# Binder design against the arsenic resistance operon repressor

The target is a bacterial arsenic resistance operon repressor.

Target sequence: MKIEIYDPAMCCSSGLCGPSIDPVLVKMNDAVMALKKQGVHVERFNLAQQPKAFMENPEVKSLLTKNGKKILPITIVNGKVFKTGEYPSYEELCQALGIEPLKVKPISLVNR

Starting minibinder: SAEAELRFLRIAYEEVLEEIIKILRESGDSPEARRMIIRKIRAFLEVAAEIYKKIEKEEREEQ

All structures and effects described here come from computation, not from experiment.

## Design 1

Do the binder replacements Ala12 to Leu, Glu26 to Leu and Lys40 to Arg push predicted affinity up or down?

Result: Up, by a large margin. All three are carried forward.

In the binder's first helix, Ala12 has no steady contact, whereas Leu12 reaches target Leu47 and Pro51, a nonpolar pair well suited to leucine. In the second helix, Arg40 lies against target Ala48 and Gln49, which Lys40 only grazes. Position 26 trades a faint contact with target Leu16 for one with Cys17. Fuller packing probably explains the gain, though no single replacement can take the credit.

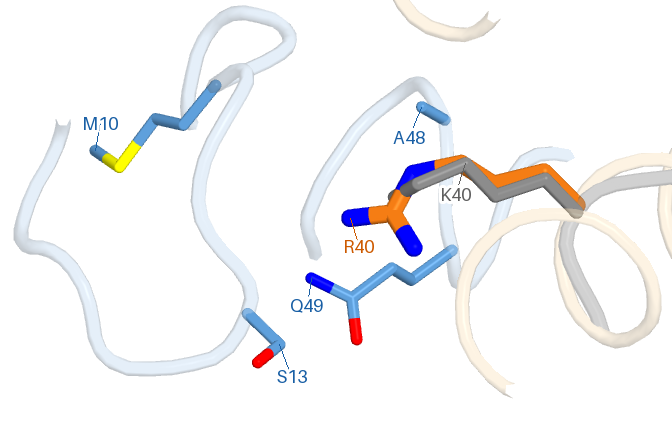
Lys40 to Arg, with the old side chain in gray, the new one in orange, and target Met10, Ser13, Ala48 and Gln49 in blue. Throughout, dashed lines are the polar contacts of just the one model drawn; the description keeps to bonds found in a majority of the models.

## Design 2

With Leu12 to Gly, Glu32 to Gln and Ala43 to Ile, is the binder expected to bind better or worse than the best design so far?

Result: Much worse; predicted binding drops steeply. Design 1 stays.

Glycine has no side chain, so position 12 loses target Pro51 and scarcely reaches Leu47; it may also loosen the helix. Ile43 keeps alanine's contact with target Pro51 and adds Gln49, but binder Glu46 and Val47 lose their hold on target Lys52. Position 32 remains away from the target. The missing leucine is a plausible cause, although the bulkier Ile43 could contribute.

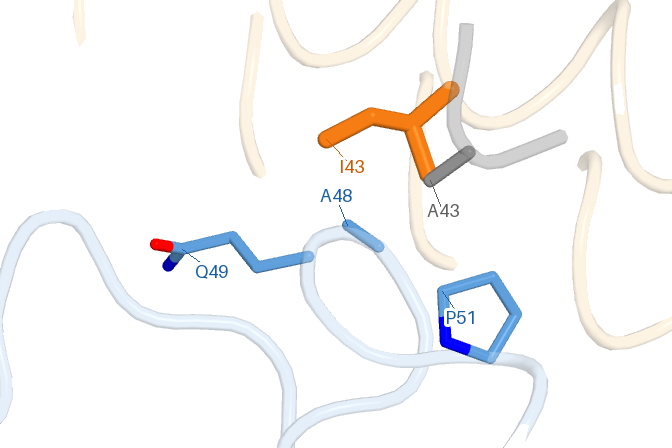
Ala43 to Ile, beside target Ala48, Gln49 and Pro51.

## Design 3

Judge Glu15 to Ala in the binder: does predicted binding drop?

Result: No, it climbs. Ala15 is carried forward.

Glu15, in the first helix, rests against target Leu47 and forms a salt bridge with target Lys69. Alanine keeps only the Leu47 contact. Meanwhile, target Ala48 gains contact with binder Glu19 and loses it with binder Arg40. A charged group beside a nonpolar surface is costly to strip of water, and here that cost may outweigh the salt bridge.

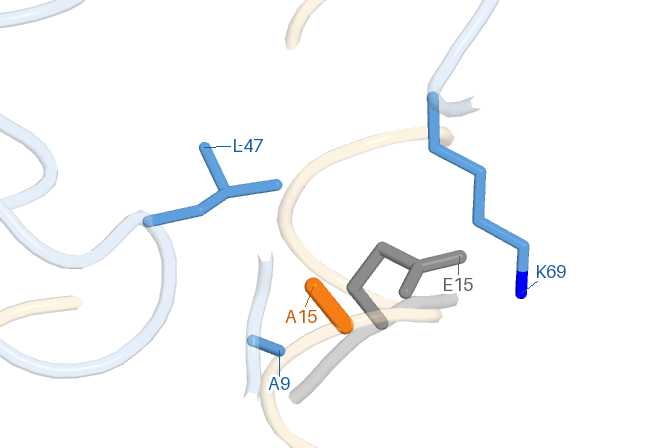
Glu15 to Ala, with target Ala9, Leu47 and Lys69.

## Design 4

Make a call on binder Ile51 to Ala: keep, cut or indifferent?

Result: Cut; modelled binding worsens. Design 3 remains the best design so far.

Ile51, in the second helix, only brushes target Met55, and alanine has no steady contact at all. Binder Phe8 gains a contact with target Thr65. These small changes do not readily explain the decline. The isoleucine may support the binder's own packing just behind the interface.

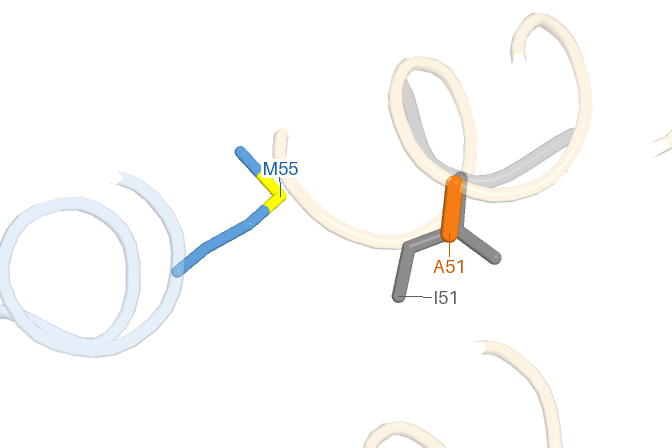
Ile51 to Ala, near target Met55.

## Design 5

Do Met36 to Arg, Glu50 to Ala and Lys54 to Val affect how the binder holds the target?

Result: They seem to: predicted binding weakens greatly. None is kept.

All three lie in the second helix. Beforehand, Met36 lightly touches target Leu16, Glu50 pairs with target Lys52 and leans on Met55, and Lys54 sits near the like charge of target Lys61. The variant cannot be placed reliably on the target, so its new contacts are unknown and the loss cannot be traced to one replacement.

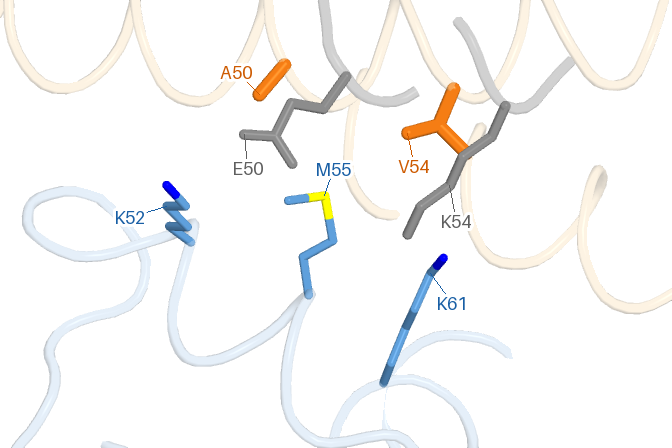
Glu50 to Ala and Lys54 to Val, with the variant laid onto the earlier design's pose beside target Lys52, Met55 and Lys61.

## Design 6

Would the binder bind better or worse after Ala15 to Met, Leu26 to Tyr and Arg40 to Gly?

Result: Far worse, according to the prediction. Design 3 stays.

Met15 extends beyond target Leu47 to Ala9 and Lys69. Tyr26 meets target Cys17 and Gly18 in place of Leu16, which also loses contact with binder Ile23. Gly40 gives up arginine's packing against target Gln49, although binder Met36 gains a backbone hydrogen bond there. Crowding at position 15, an uncovered target Leu16 or a glycine within a helix could each outweigh the new contacts.

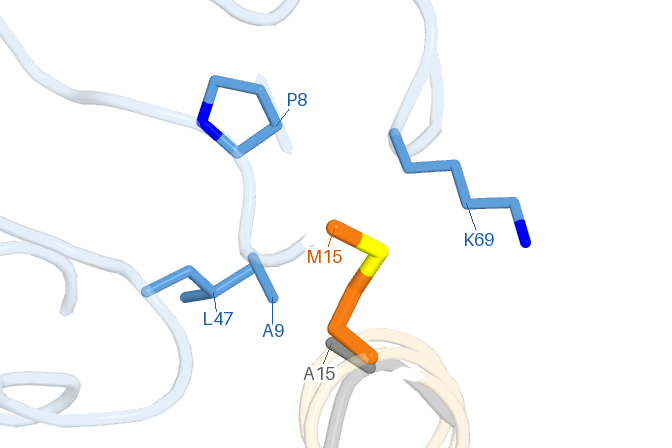
Ala15 to Met, among target Pro8, Ala9, Leu47 and Lys69.

## Design 7

Does Arg40 to Val move the binder's computed affinity up or down?

Result: Neither direction, it seems. Arg40 is retained.

The shorter valine only skims target Ala48 and Gln49, where arginine sits firmly against Gln49. Binder Val16 loses target Ala48, but binder Glu19 gains a hydrogen bond to target Gln49, and binder Leu26 reaches target Gly18. These changes may offset one another, and arginine does not appear essential here.

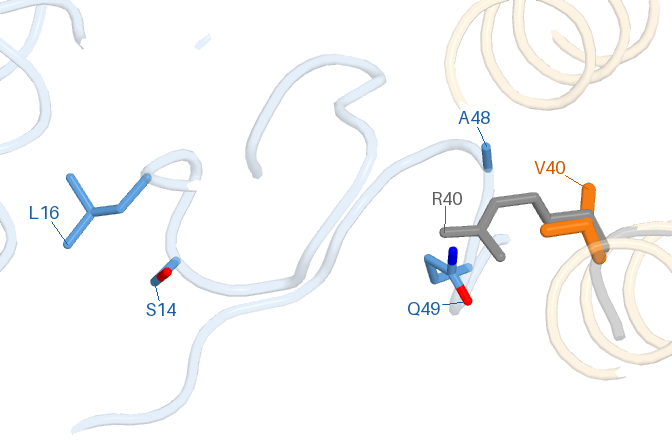
Arg40 to Val, with target Ser14, Leu16, Ala48 and Gln49.

## Design 8

Is a binder with Ala4 to Ser, Val16 to Ala and Val47 to Arg predicted to bind better or worse than the best design so far?

Result: Worse; predicted binding drops. The replacements are discarded.

Position 4 grazes target Thr65 either way. Ala16 loses most of valine's contact with target Ala48, though binder Ala15 and Arg40 now meet that residue. Arg47 touches target Pro51, Lys52 and Met55, just as valine does, but brings a positive charge to a largely nonpolar patch beside a lysine. That mismatch, the thinner packing at position 16, or both may be responsible.

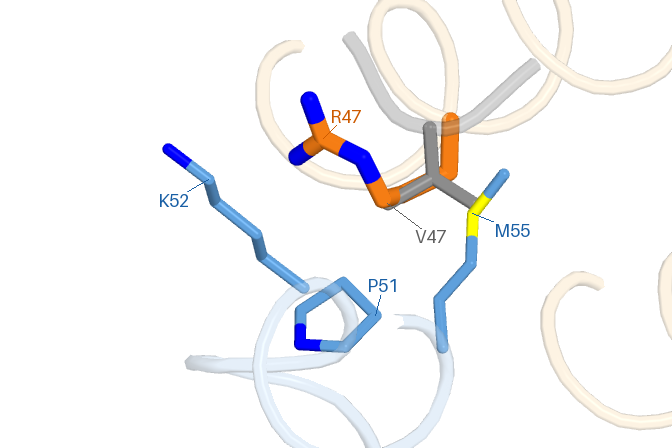
Val47 to Arg, against target Pro51, Lys52 and Met55.

## Design 9

Consider Ile11 to Ala, Met36 to Glu and Val47 to Tyr in the binder: does modelled binding drop?

Result: Yes, it drops sharply. Design 3 stays.

In the best design so far, Ile11 covers target Leu64, Met36 brushes target Leu16, and Val47 nestles against target Pro51, Lys52 and Met55. No trustworthy arrangement emerges for the variant, so any explanation is tentative. Alanine removes nonpolar surface, glutamate adds charge near a leucine, and tyrosine may be too large for valine's place.

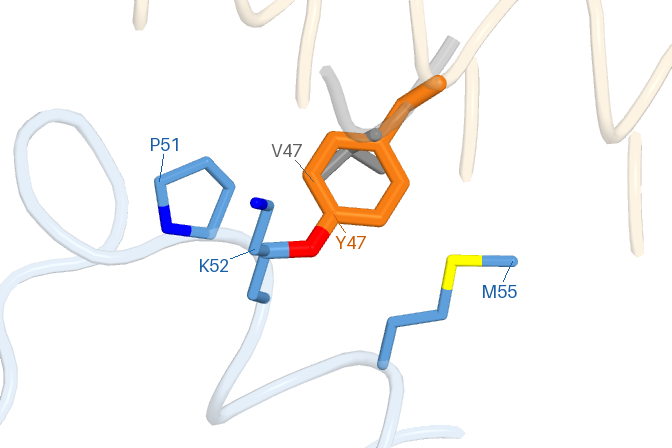
Val47 to Tyr, shown with target Pro51, Lys52 and Met55.

## Design 10

What is the call on binder Phe44 to Lys: keep, cut or indifferent?

Result: Cut; predicted binding worsens greatly. Phe44 stays.

Phe44, in the second helix, makes only glancing contact with target Pro51, and Lys44 does little more with target Ala48 and Gln49. However, the whole binder shifts. Its Glu19, Ile23 and Arg40 lose target Ala48, Leu16 and Gln49, respectively, while its Lys54 gains target Met55. The aromatic ring probably holds the helices in a suitable arrangement, a job that a flexible, charged lysine would do poorly.

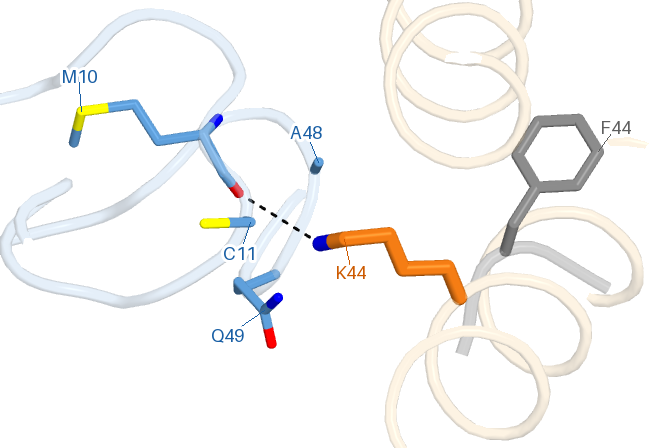
Phe44 to Lys, with the old binder laid onto the new pose near target Met10, Cys11, Ala48 and Gln49.

## Design 11

Does Lys22 to Arg affect the binder's predicted affinity?

Result: It doesn't appear to. Design 3 remains the best design so far.

Lys22, in the first helix, has no steady contact, while arginine reaches target Met10 and Leu16. The added contacts bring no evident benefit, perhaps because restraining a long, charged side chain against nonpolar residues costs as much as it returns.

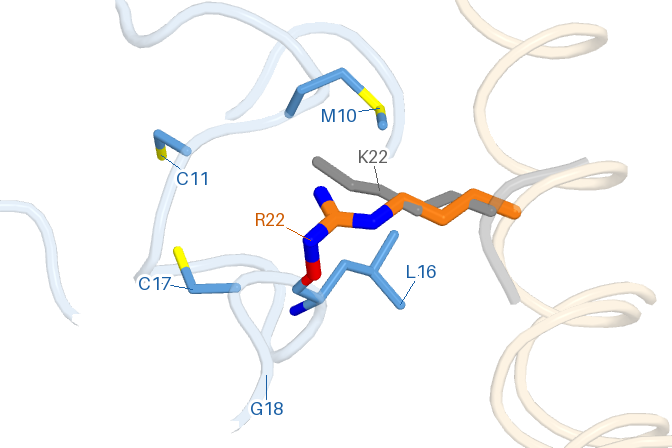
Lys22 to Arg, near target Met10, Cys11, Leu16, Cys17 and Gly18.

## Design 12

Would the binder be expected to bind better or worse after Glu19 to Asn, Lys22 to Glu and Glu50 to Ala?

Result: Better. All three are carried forward.

Glu19 touches target Ala9 and Ala48 and hydrogen-bonds to the backbone of target Met10. Asn19 bonds to the Ala9 backbone instead and lies against all of these loop residues. A short, neutral amide may suit this uncharged surface better. Glu22 just reaches target Met10, and binder Arg40 regains target Ala48.

Ala50 gives up the salt bridge to target Lys52 but keeps contact with Met55. The individual effects are not separated, but Ala50 is tolerated here, which casts suspicion on the other replacements in Design 5.

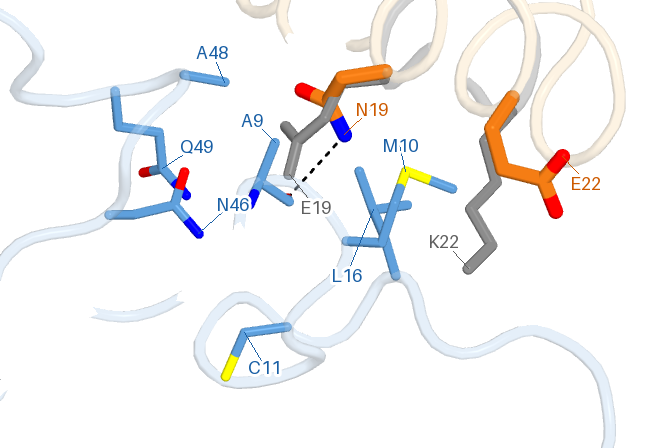
Glu19 to Asn and Lys22 to Glu, with target Ala9, Met10, Cys11, Leu16, Asn46, Ala48 and Gln49.

## Design 13

Does Glu18 to His push the binder's modelled affinity up or down?

Result: Neither, it seems. Design 12 stays, with Glu18.

Glu18, in the first helix, forms a salt bridge with target Lys69, which histidine hardly touches. The bridge seems to contribute little, as often happens when water competes for exposed charges.

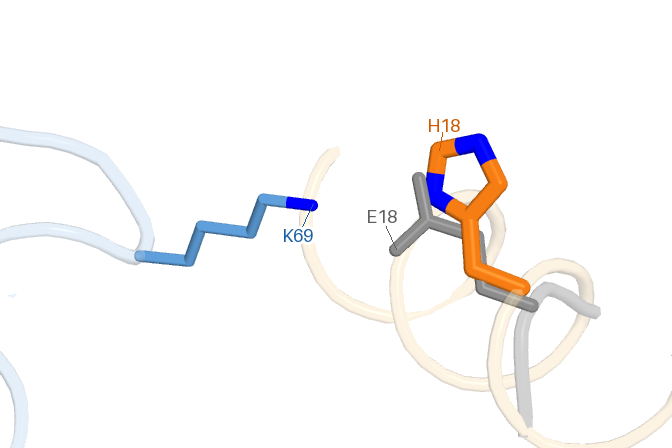
Glu18 to His, beside target Lys69.

## Design 14

With Leu12 to Asn, should the binder bind better or worse than the best design so far?

Result: Much worse; computed binding falls steeply. Leu12 stays.

Asparagine is close to leucine in size but polar, and it keeps only faint contact with target Leu47 and Pro51. A new contact between binder Ile11 and target Lys69 does not compensate. This lone replacement supports what Designs 1 and 2 suggest: the patch favors a substantial nonpolar side chain.

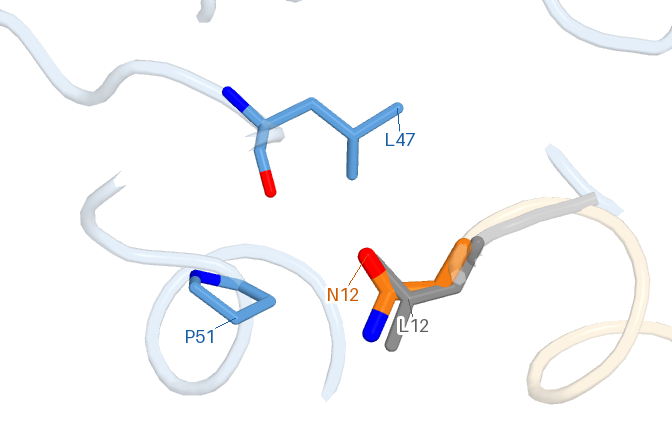
Leu12 to Asn, facing target Leu47 and Pro51.

## Design 15

Judge Asn19 to Trp, Glu22 to Trp and Ile51 to Trp in the binder: does predicted binding drop?

Result: Yes, by a large margin. None is kept.

Trp19 retains target Met10 but loses the backbone hydrogen bond and the packing against target Ala9 and Ala48. Trp22 gains a hold on target Met10 and Leu16. Trp51 finds no steady contact, and binder Ala50 loses target Met55. The large rings probably disrupt a close fit, though their separate effects are unknown.

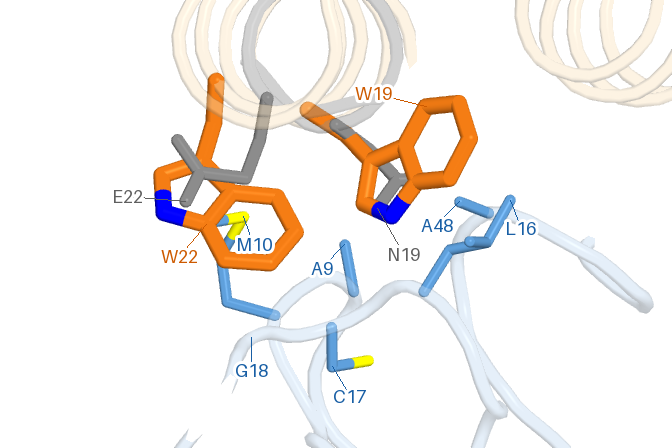
Asn19 to Trp and Glu22 to Trp, with target Ala9, Met10, Leu16, Cys17, Gly18 and Ala48.

## Design 16

Keep, cut or indifferent: what is the call on binder Glu62 to Ala?

Result: Indifferent; predicted binding is flat. Glu62 is retained.

Position 62 lies at the far end of the second helix. Neither side chain makes steady contact with the target, which likely explains why removing the charge matters so little.

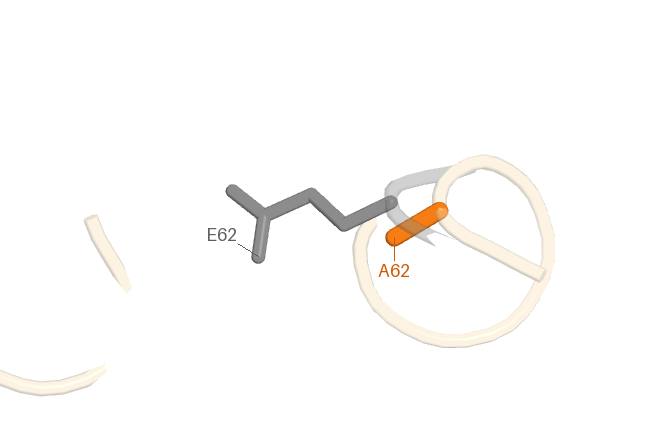
Glu62 to Ala, with no target residue close enough to be drawn.

## The final design

Design 12 is the overall best and is predicted to bind far better than the starting binder, with a confidently modelled interface. It carries Ala12 to Leu, Glu15 to Ala, Glu19 to Asn, Lys22 to Glu, Glu26 to Leu, Lys40 to Arg and Glu50 to Ala.

Final sequence: SAEAELRFLRILYEAVLENIIEILRLSGDSPEARRMIIRRIRAFLEVAAAIYKKIEKEEREEQ

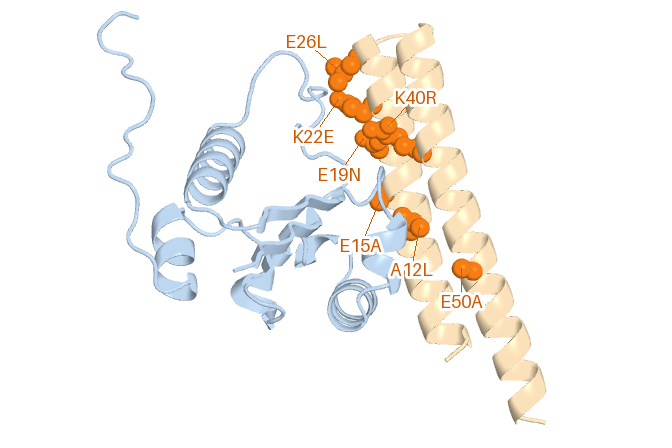
The whole final complex, with the target in pale blue, the binder in pale orange and the side chains that differ from the start as orange spheres.

## What this target wants from a binder

The predictions favor a closely fitted, largely nonpolar face. On the binder's first helix, the clearest preference is leucine at position 12, against target Leu47 and Pro51, with a small alanine at 15. Binder Phe8, never varied, meets target Phe54, Met55, Lys61 and Leu64, while binder Ile11 covers target Leu64 and Thr65. Binder Val16 meets target Ala48, and a compact polar residue at 19 can hydrogen-bond to the target loop at Ala9. The evidence for positions 11, 16 and 19 comes only from combined replacements.

On the second helix, the predictions favor modest nonpolar residues, Ala43, Val47 and Ala50, over target Pro51 and Met55. They also favor keeping binder Phe44 and Ile51, which appear to support the interface from behind. Position 40, beside target Ala48 and Gln49, accepts arginine or valine.

The salt bridges from binder positions 15, 18 and 50 appear dispensable, and extra contacts do not always help. The predictions argue against asparagine at 12, lysine at 44 and alanine at 51. With less certainty, they also disfavor glycine within the helices, charge at 36, a charged or bulky residue at 47, and large rings at 19 and 51.